The target, small ribosomal subunit protein bS6 from Ignavibacteria: MSNNIYESAVLINAVLDDEQIQSQVSKIKDAITSNNGVIKEIEDWGRKRLAYPINKSKIGYYVFYRYEAQNTTIAKLERMFNLDEQILRYLTLKLDNNALEYLEQKKSEAAKKVEEEEKSNSPTEKQADSSDDKEQKDV

The starting binder, a nanobody: EVQLVESGGGLVQPGGSLTLSCAASGFTISNYHMAWYRQAPGKKRELVAFIFYDGAAGYMDSVKGRFTISRDNAKNSVYLQMNSLRAEDTAVYYCAAVEDGNVDQSWGQGTLVTVSS

This is the structural model for those sequences.
């Protein structure tokens, strides 16, 4: 059963104190893992001034999650986001399935890149994996 | 039909700047969250920056301080200002749109950015 990679940006109500915010961050993490998701990365971006007030707050707390999950998990997560009064905004984006299949194939083939390198401007065909991408200077 | 068309990519030297544009047609972006992704050859497509429908924006650590996402609902367009470009920024850049409250996004066809001496 293949999972998709999802990325969710979540804006949490910043009137919460730091302990309450950490609790919200963990609640979201636990919701992902409890629904068979696998966390890949969590980035805490902190408090940011909003362009306009949301629920009378002019400051939000941004957290970014990257995780593997099935589509059914996403529906449950976004329902939870929508119902949680402390979550002011959220968005979730799904990675292209072709990119996921490509990466899995490369791993099983010892990461030989599908080279078609940058045909049209493609000095960058080998920005292949991040560990072997030295600053992209040698493309 | 719903379309996103990226433009503004090209060849630039390290340290240089480019502005990418994403023009939407077939829908208005006012209710949409917008994002820029990029994909280098042999790598997974990765998020670069996003902007909520109301203008609040966020950035991945790898581009914070160098890239700025913006939207202009009157022009039905989203932009990515890229400064201090590095070789590692070389990739095809994709615009994505997801309607607020939805999970299925639309993608553009991409625009190639090459940072090379």
């Amino acid at each position: 059963m293949s999972n998709n990679i999802y990325e969710s940006a979540v804006l949490i109500n910043a009137v919460l104190d730091d302990e309450q915010i950490q609790s919200q961050v963990s609640k979201i993490k636990d919701a992902i893992t409890s629904n068979n998701g696998v966390i890949k990365e969590i980035e805490d971006w902190g408090r940011k001034r909003l362009a306009y007030p949301i629920n009378k707050s002019k400051i939000g707390y941004y957290v970014f999650y990257r995780y593997e999950a099935q589509n059914t998990t996403i529906a449950k997560l976004e329902r939870m986001f929508n119902l949680d009064e402390q979550i002011l905004r959220y968005l979730t984006l799904k990675l292209d399935n072709n990119a996921l299949e490509y990466l899995e194939q490369k791993k099983s083939e010892a990461a030989k890149k599908v080279e078609e390198e940058e045909k049209s401007n493609s000095p960058t065909e080998k920005q292949a994996d991040s560990s072997d991408d030295k600053e992209q200077k040698d493309v | 039909e719903v379309q996103l068309v990226e433009s503004g990519g090209g060849l630039v030297q390290p340290g240089g700047s480019l502005t990418l544009s994403c023009a939407a047609s077939g829908f208005t972006i006012s209710n949409y969250h917008m994002a820029w992704y990029r994909q280098a050859p042999g790598k997974k497509r990765e998020l670069v920056a996003f902007i909520f429908y109301d203008g609040a924006a966020g950035y991945m650590d790898s581009v914070k301080g160098r890239f700025t996402i913006s939207r202009d609902n009157a022009k039905n367009s989203v932009y990515l200002q890229m400064n201090s470009l590095r070789a590692e920024d070389t990739a095809v850049y994709y615009c994505a749109a997801v309607e607020d409250g939805n999970v299925d996004q639309s993608w553009g066809q991409g625009t190639l950015v090459t940072v090379s001496s």

Residues are numbered sequentially along each chain, not by an antibody scheme. All structures and outcomes here come from computation, and none has been measured.

The site lies largely on the target's sheet, where L11, W45, Y62, F64, L91 and L93 offer an aliphatic and aromatic surface, accompanied by the charges of E7 and R89. The nanobody's CDR2 covers part of this sheet and reaches target Y52 in a loop. Its framework rests against target E7, W45, F64 and L95, while CDR3 meets L93 and K94 in a strand and I74 and E78 in a helix. Each mutant is made from, and compared with, the best design so far, called the incumbent.

F52V/Y53H is predicted to be severely damaging. In the incumbent, binder F52 lies against target L11, R89, Y90 and L91, and binder Y53 leans on that same arginine. Smaller side chains probably cover this patch less well, but the mutant has no reliable pose and the two effects cannot be separated.

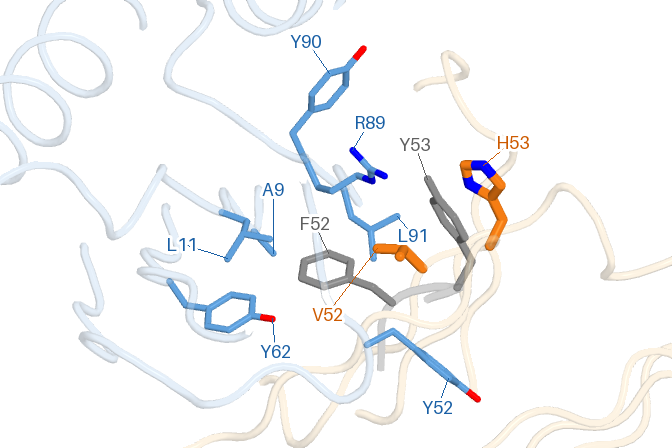
F52V/Y53H near target L11, R89, Y90 and L91, with old side chains in gray, new ones in orange and target residues in blue. The close-ups each come from a single predicted structure, whose polar contacts are dashed; a bond that most other predictions lack is treated as absent in the text.

A35F/V103H leaves predicted binding about the same, and the incumbent stays. The new phenylalanine reaches target L91 and L93, while the histidine hydrogen bonds to target E78 and pairs backbones with K94. The binder shifts, however, and its Y37 loses a hydrogen bond to target E7, among other lost contacts. Gains and losses may cancel.

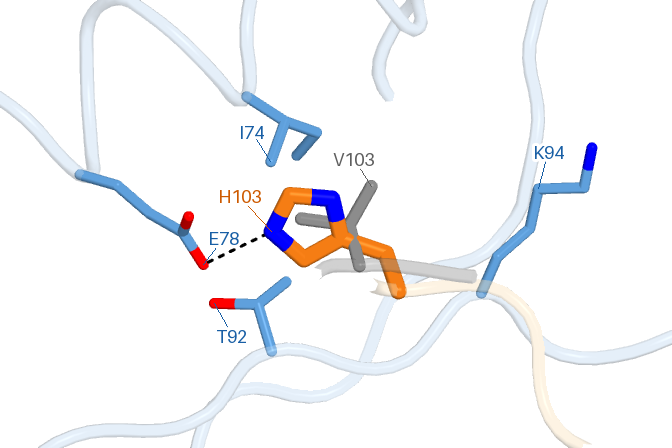
V103H beside target I74, E78, T92 and K94.

H33A/A57K brings a large predicted loss. Alanine removes the ring that rests on target L91, and lysine puts a long, charged chain where the binder only grazes target Y62. Either could be costly, and no dependable model of the complex is available to distinguish them.

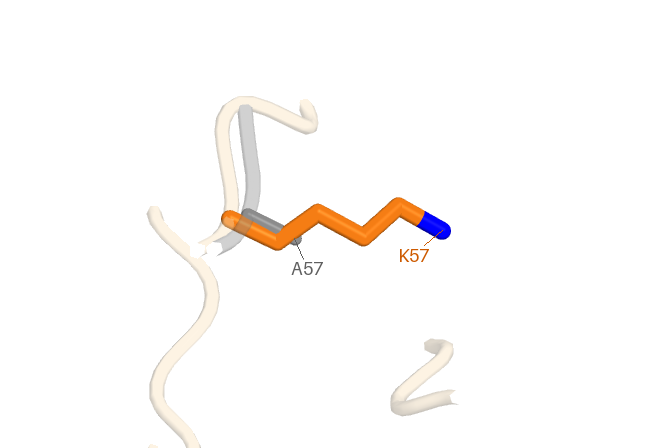
A57K laid onto the incumbent's pose, with no target residue close enough to draw.

With D54W/Y59L, predicted affinity decreases sharply. Binder D54 forms a salt bridge with target R89 and a hydrogen bond with target Y52, whereas binder Y59 has only marginal contact with target W45. Trading the carboxylate for a bulky indole seems the likelier cause, though the mutant cannot be placed with confidence.

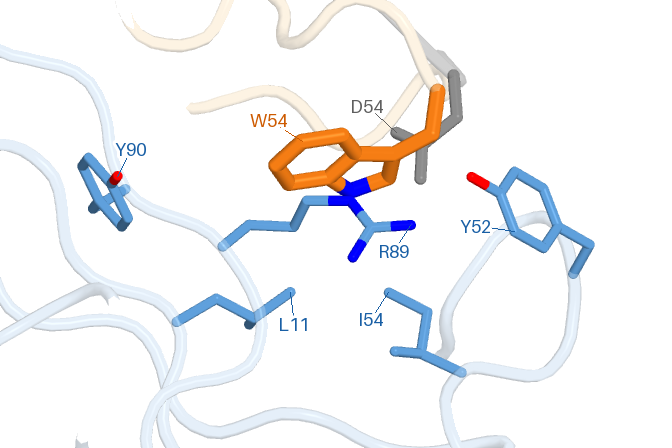
D54W laid onto the incumbent's pose, near target Y52, I54 and R89.

A56V/A57P is predicted to be advantageous and becomes the incumbent. Both alanines merely brush target Y62. Valine now packs against target Y52, and the backbone at binder position 57 hydrogen bonds to target Y62. Added nonpolar surface and a more constrained backbone are both plausible benefits, so the credit belongs to the pair.

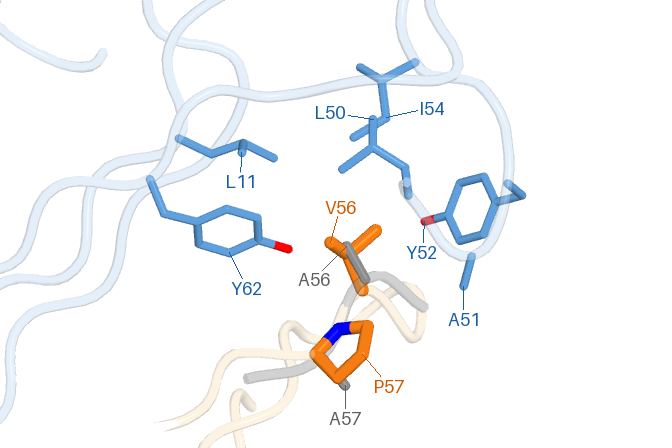
A56V/A57P among target A51, Y52, I54 and Y62.

V103N gives a predicted gain and is carried forward. Valine at this stage sits against target I74 and T92, while asparagine only skims I74, A75 and E78. Elsewhere, binder A96 gains contact with target L93, and binder D104 loses a salt bridge to target K94. The contacts do not readily explain the improvement.

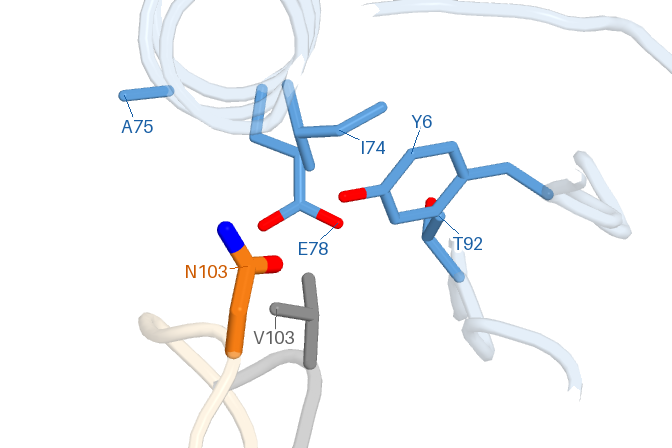
V103N near target I74, A75, E78 and T92.

Y53E/N103V is expected to hurt badly. The tyrosine both lies against target R89 and hydrogen bonds to it, but glutamate, despite its complementary charge, finds no lasting partner. Valine returns to target I74, and new CDR3 contacts in the shifted pose fail to compensate. Since N103V undoes the preceding gain, both swaps may contribute.

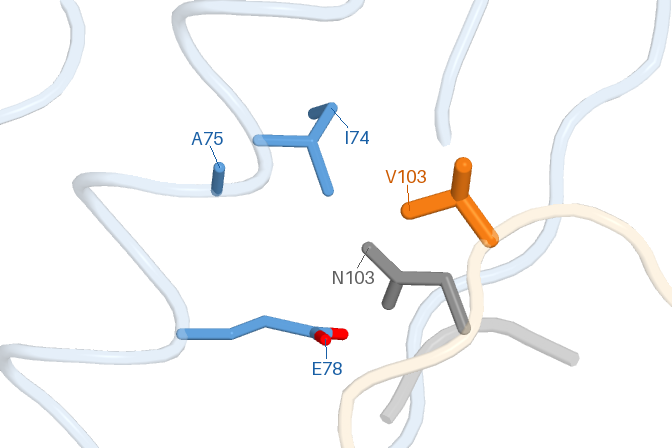
N103V facing target I74, A75 and E78.

For F52E/G101D, predicted binding is far weaker, and no trustworthy pose emerges. Binder G101 hardly engages target Y90, whereas binder F52 occupies the patch around target L11 and L91. Burying a carboxylate there would cost hydration, and the earlier valine mutant also suggests a need for the ring, although neither mutant isolates this position.

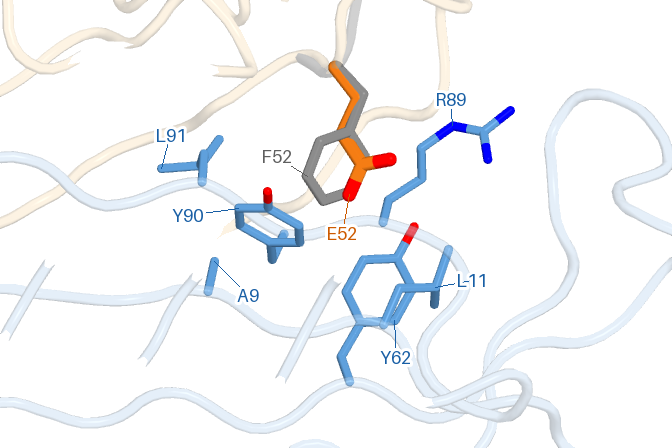
F52E laid onto the incumbent's pose, among target L11, Y62, R89, Y90 and L91.

D54E/V56M produces a predicted loss. Glutamate keeps the salt bridge to target R89, and methionine reaches target L50, A51 and I54. Both positions, however, give up their contacts with target Y52. This suggests that conserving charge and hydrophobicity is insufficient when longer side chains change the fit against the loop.

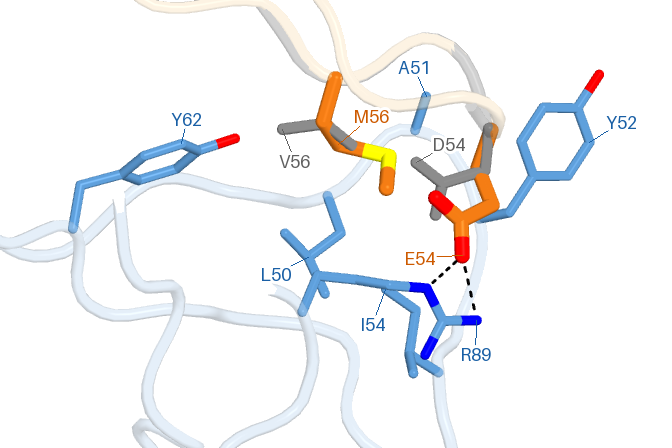
D54E/V56M near target L50, A51, Y52, I54 and R89, with the incumbent laid onto the mutant's pose.

Q105A is predicted to be damaging. Glutamine lies along target L93 and K94 and hydrogen bonds to the K94 backbone. Alanine retains only a glancing contact with target L93, and as the pose moves, binder V56 and A96 lose packing too. The amide probably helps hold CDR3 against the strand.

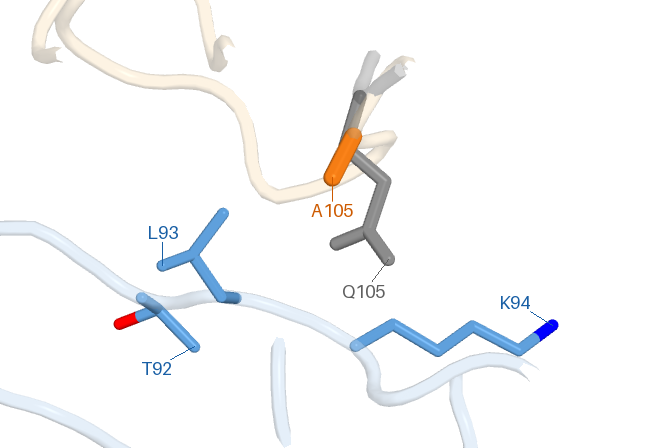
Q105A alongside target T92, L93 and K94.

N102S/N103S is predicted to be tolerated, but offers no advantage and is not kept. Asparagines and serines alike make only faint contact around target E78, which fits a peripheral location where small polar residues can substitute for one another.

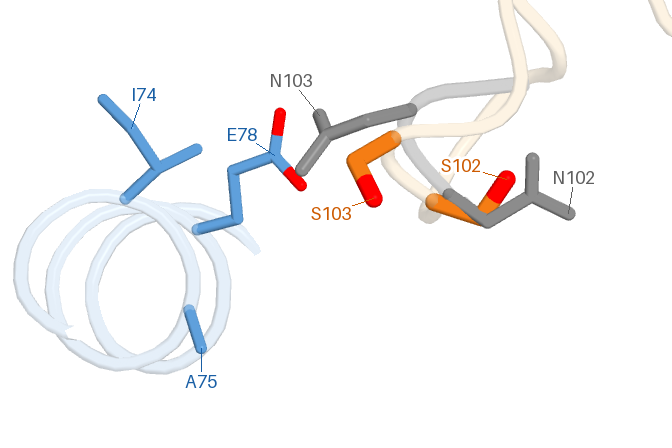
N102S/N103S near target I74, A75 and E78.

F50L leaves predicted affinity essentially unchanged, so the incumbent stands. Phenylalanine spans target A9, W45, Y62 and L91, of which leucine keeps only L91. The binder's framework may make up the difference: its L47 meets target W45, its K44 forms a salt bridge with target E41, and its R45 backbone hydrogen bonds to target R66.

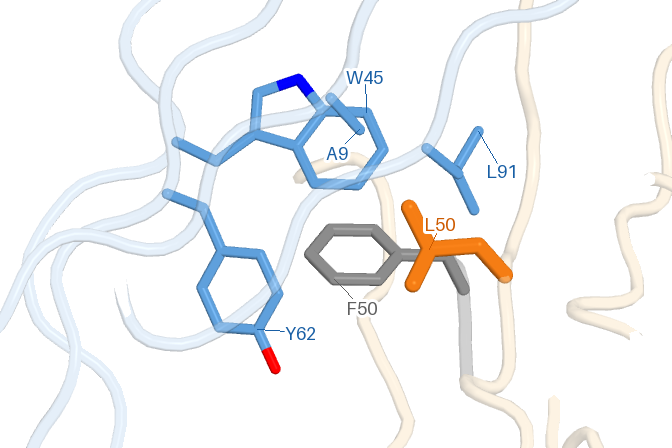
F50L amid target A9, W45, Y62 and L91.

Y53M/N103S causes a steep predicted loss. The pose changes, and neither new residue holds a steady contact. Because serine at binder position 103 is tolerated alongside N102S, suspicion falls on removing the tyrosine, whose flat ring and hydroxyl appear better suited to target R89 than a flexible methionine.

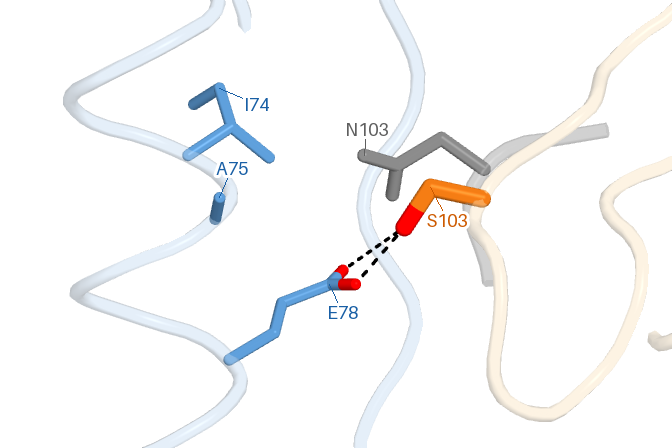
N103S opposite target I74, A75 and E78.

Y53D/Y59F also makes predicted binding much weaker. Aspartate fails to engage target R89, while phenylalanine grazes target W45 much as its predecessor does. The binder moves, its F50 leaving target W45 and its F52 leaving target L11. Together with the glutamate and methionine mutants, this implies that neither negative charge nor nonpolar bulk replaces binder Y53.

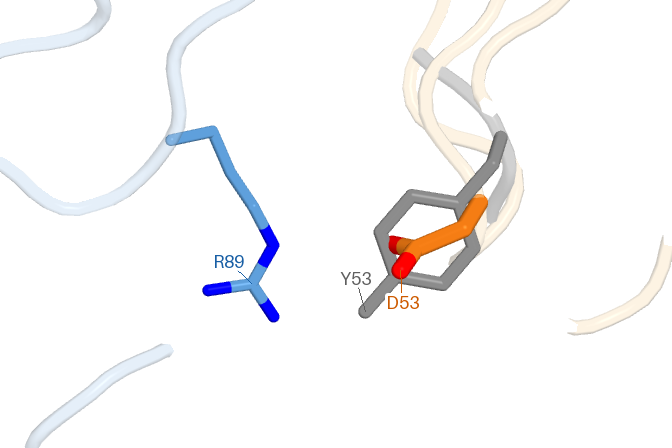
Y53D with target R89.

D54V/P57I is expected to hurt greatly. Valine cannot form the aspartate's salt bridge with target R89, and isoleucine could disturb the backbone hydrogen bond from binder position 57 to target Y62. With the mutant's placement uncertain, both explanations remain tentative.

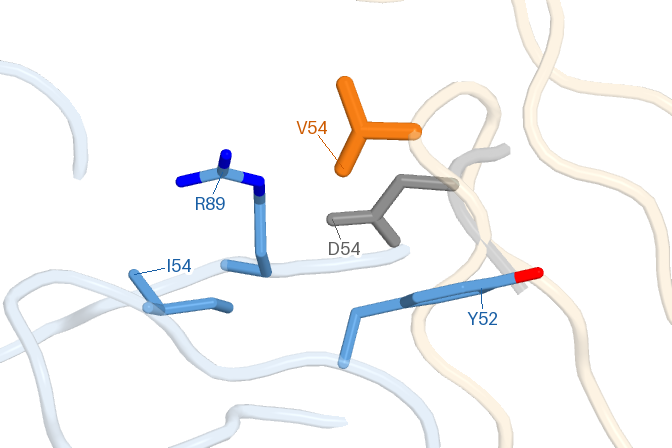
D54V near target Y52, I54 and R89.

With F50S, predicted affinity decreases. Serine hydrogen bonds to target Y62 but surrenders the ring's packing on the sheet, and binder P57 loses its own bond to that tyrosine. Given that leucine is tolerated, position 50 seems to need nonpolar bulk, though not necessarily a ring.

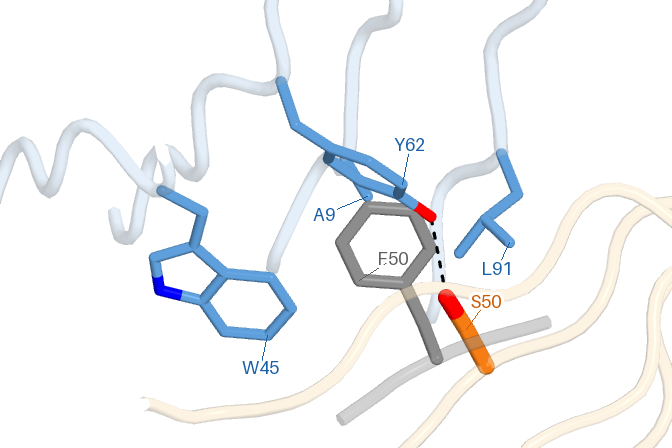
F50S amid target A9, W45, Y62 and L91.

G58M results in a predicted loss. Glycine scarcely touches target W45 and Y62, whereas methionine presses against both and against target K48. The pose shifts, and binder P57 again loses its backbone hydrogen bond to target Y62. The added bulk appears to displace a better arrangement.

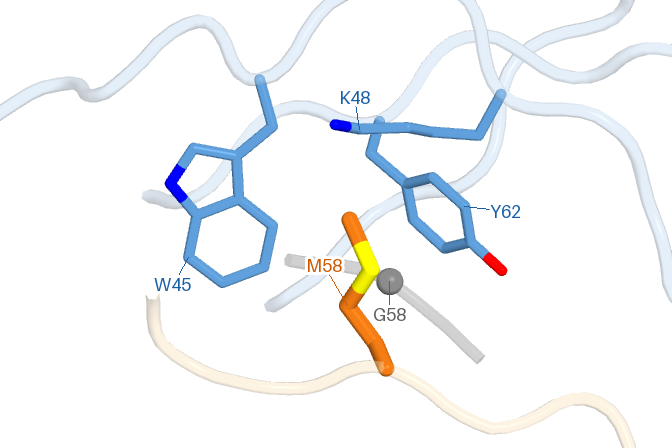
G58M beside target W45, K48 and Y62.

F50L/P57Y is expected to help and becomes the incumbent. Tyrosine keeps the backbone hydrogen bond to target Y62, showing that proline is not required for it, and adds packing against target A51. Leucine now rests on target Y62, and the framework contacts seen with F50L return, although binder F52 leaves target L11. Since F50L alone is neutral, the gain points to P57Y, at least in this leucine background.

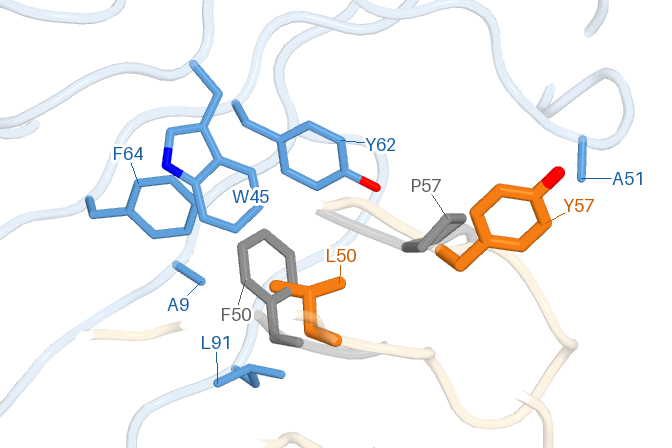
F50L/P57Y among target W45, A51, Y62, F64 and L91.

This mutant is the best design overall. It differs from the start by F50L/A56V/A57Y/V103N, and its predicted binding is far stronger.

Its sequence: EVQLVESGGGLVQPGGSLTLSCAASGFTISNYHMAWYRQAPGKKRELVALIFYDGVYGYMDSVKGRFTISRDNAKNSVYLQMNSLRAEDTAVYYCAAVEDGNNDQSWGQGTLVTVSS

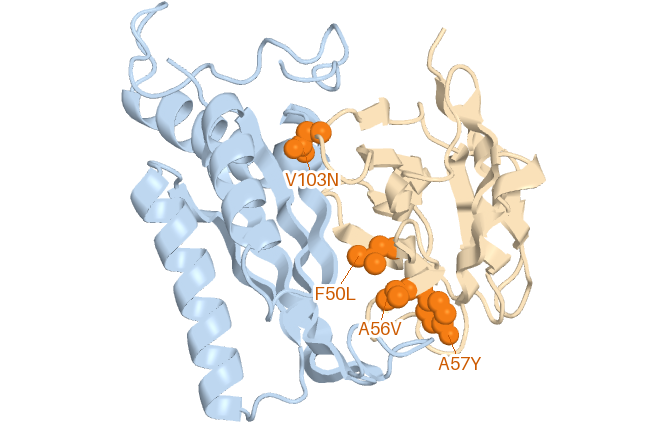
The whole final complex, with the target in pale blue, the binder in pale orange and side chains that differ from the start as orange spheres.

The predictions favor a binder whose CDR2 fits closely against both the target's sheet and its Y52 loop. Binder F52 supplies a ring for the patch around target Y90 and L91, Y53 an aromatic partner for target R89, and D54 a short acid that engages both target R89 and Y52. Every mutant altering this trio fares worse, though always with two swaps at once. Nearby on the binder, the preferred residues are leucine or phenylalanine at 50, a compact valine at 56, tyrosine at 57 with its backbone bonded to target Y62, and glycine at 58.

In CDR3, the predictions favor glutamine at 105 to bond with the target's backbone, and a small polar residue over valine at 103. Binder H33, Y37, L47 and W107 complete the modelled cover of the nonpolar surface, although none is varied alone. The changes to avoid are replacing the rings at binder positions 52 and 53 with acids or smaller side chains, removing or lengthening the acid at 54, cutting back 50 to serine or 105 to alanine, and crowding 58 for the sake of extra contact.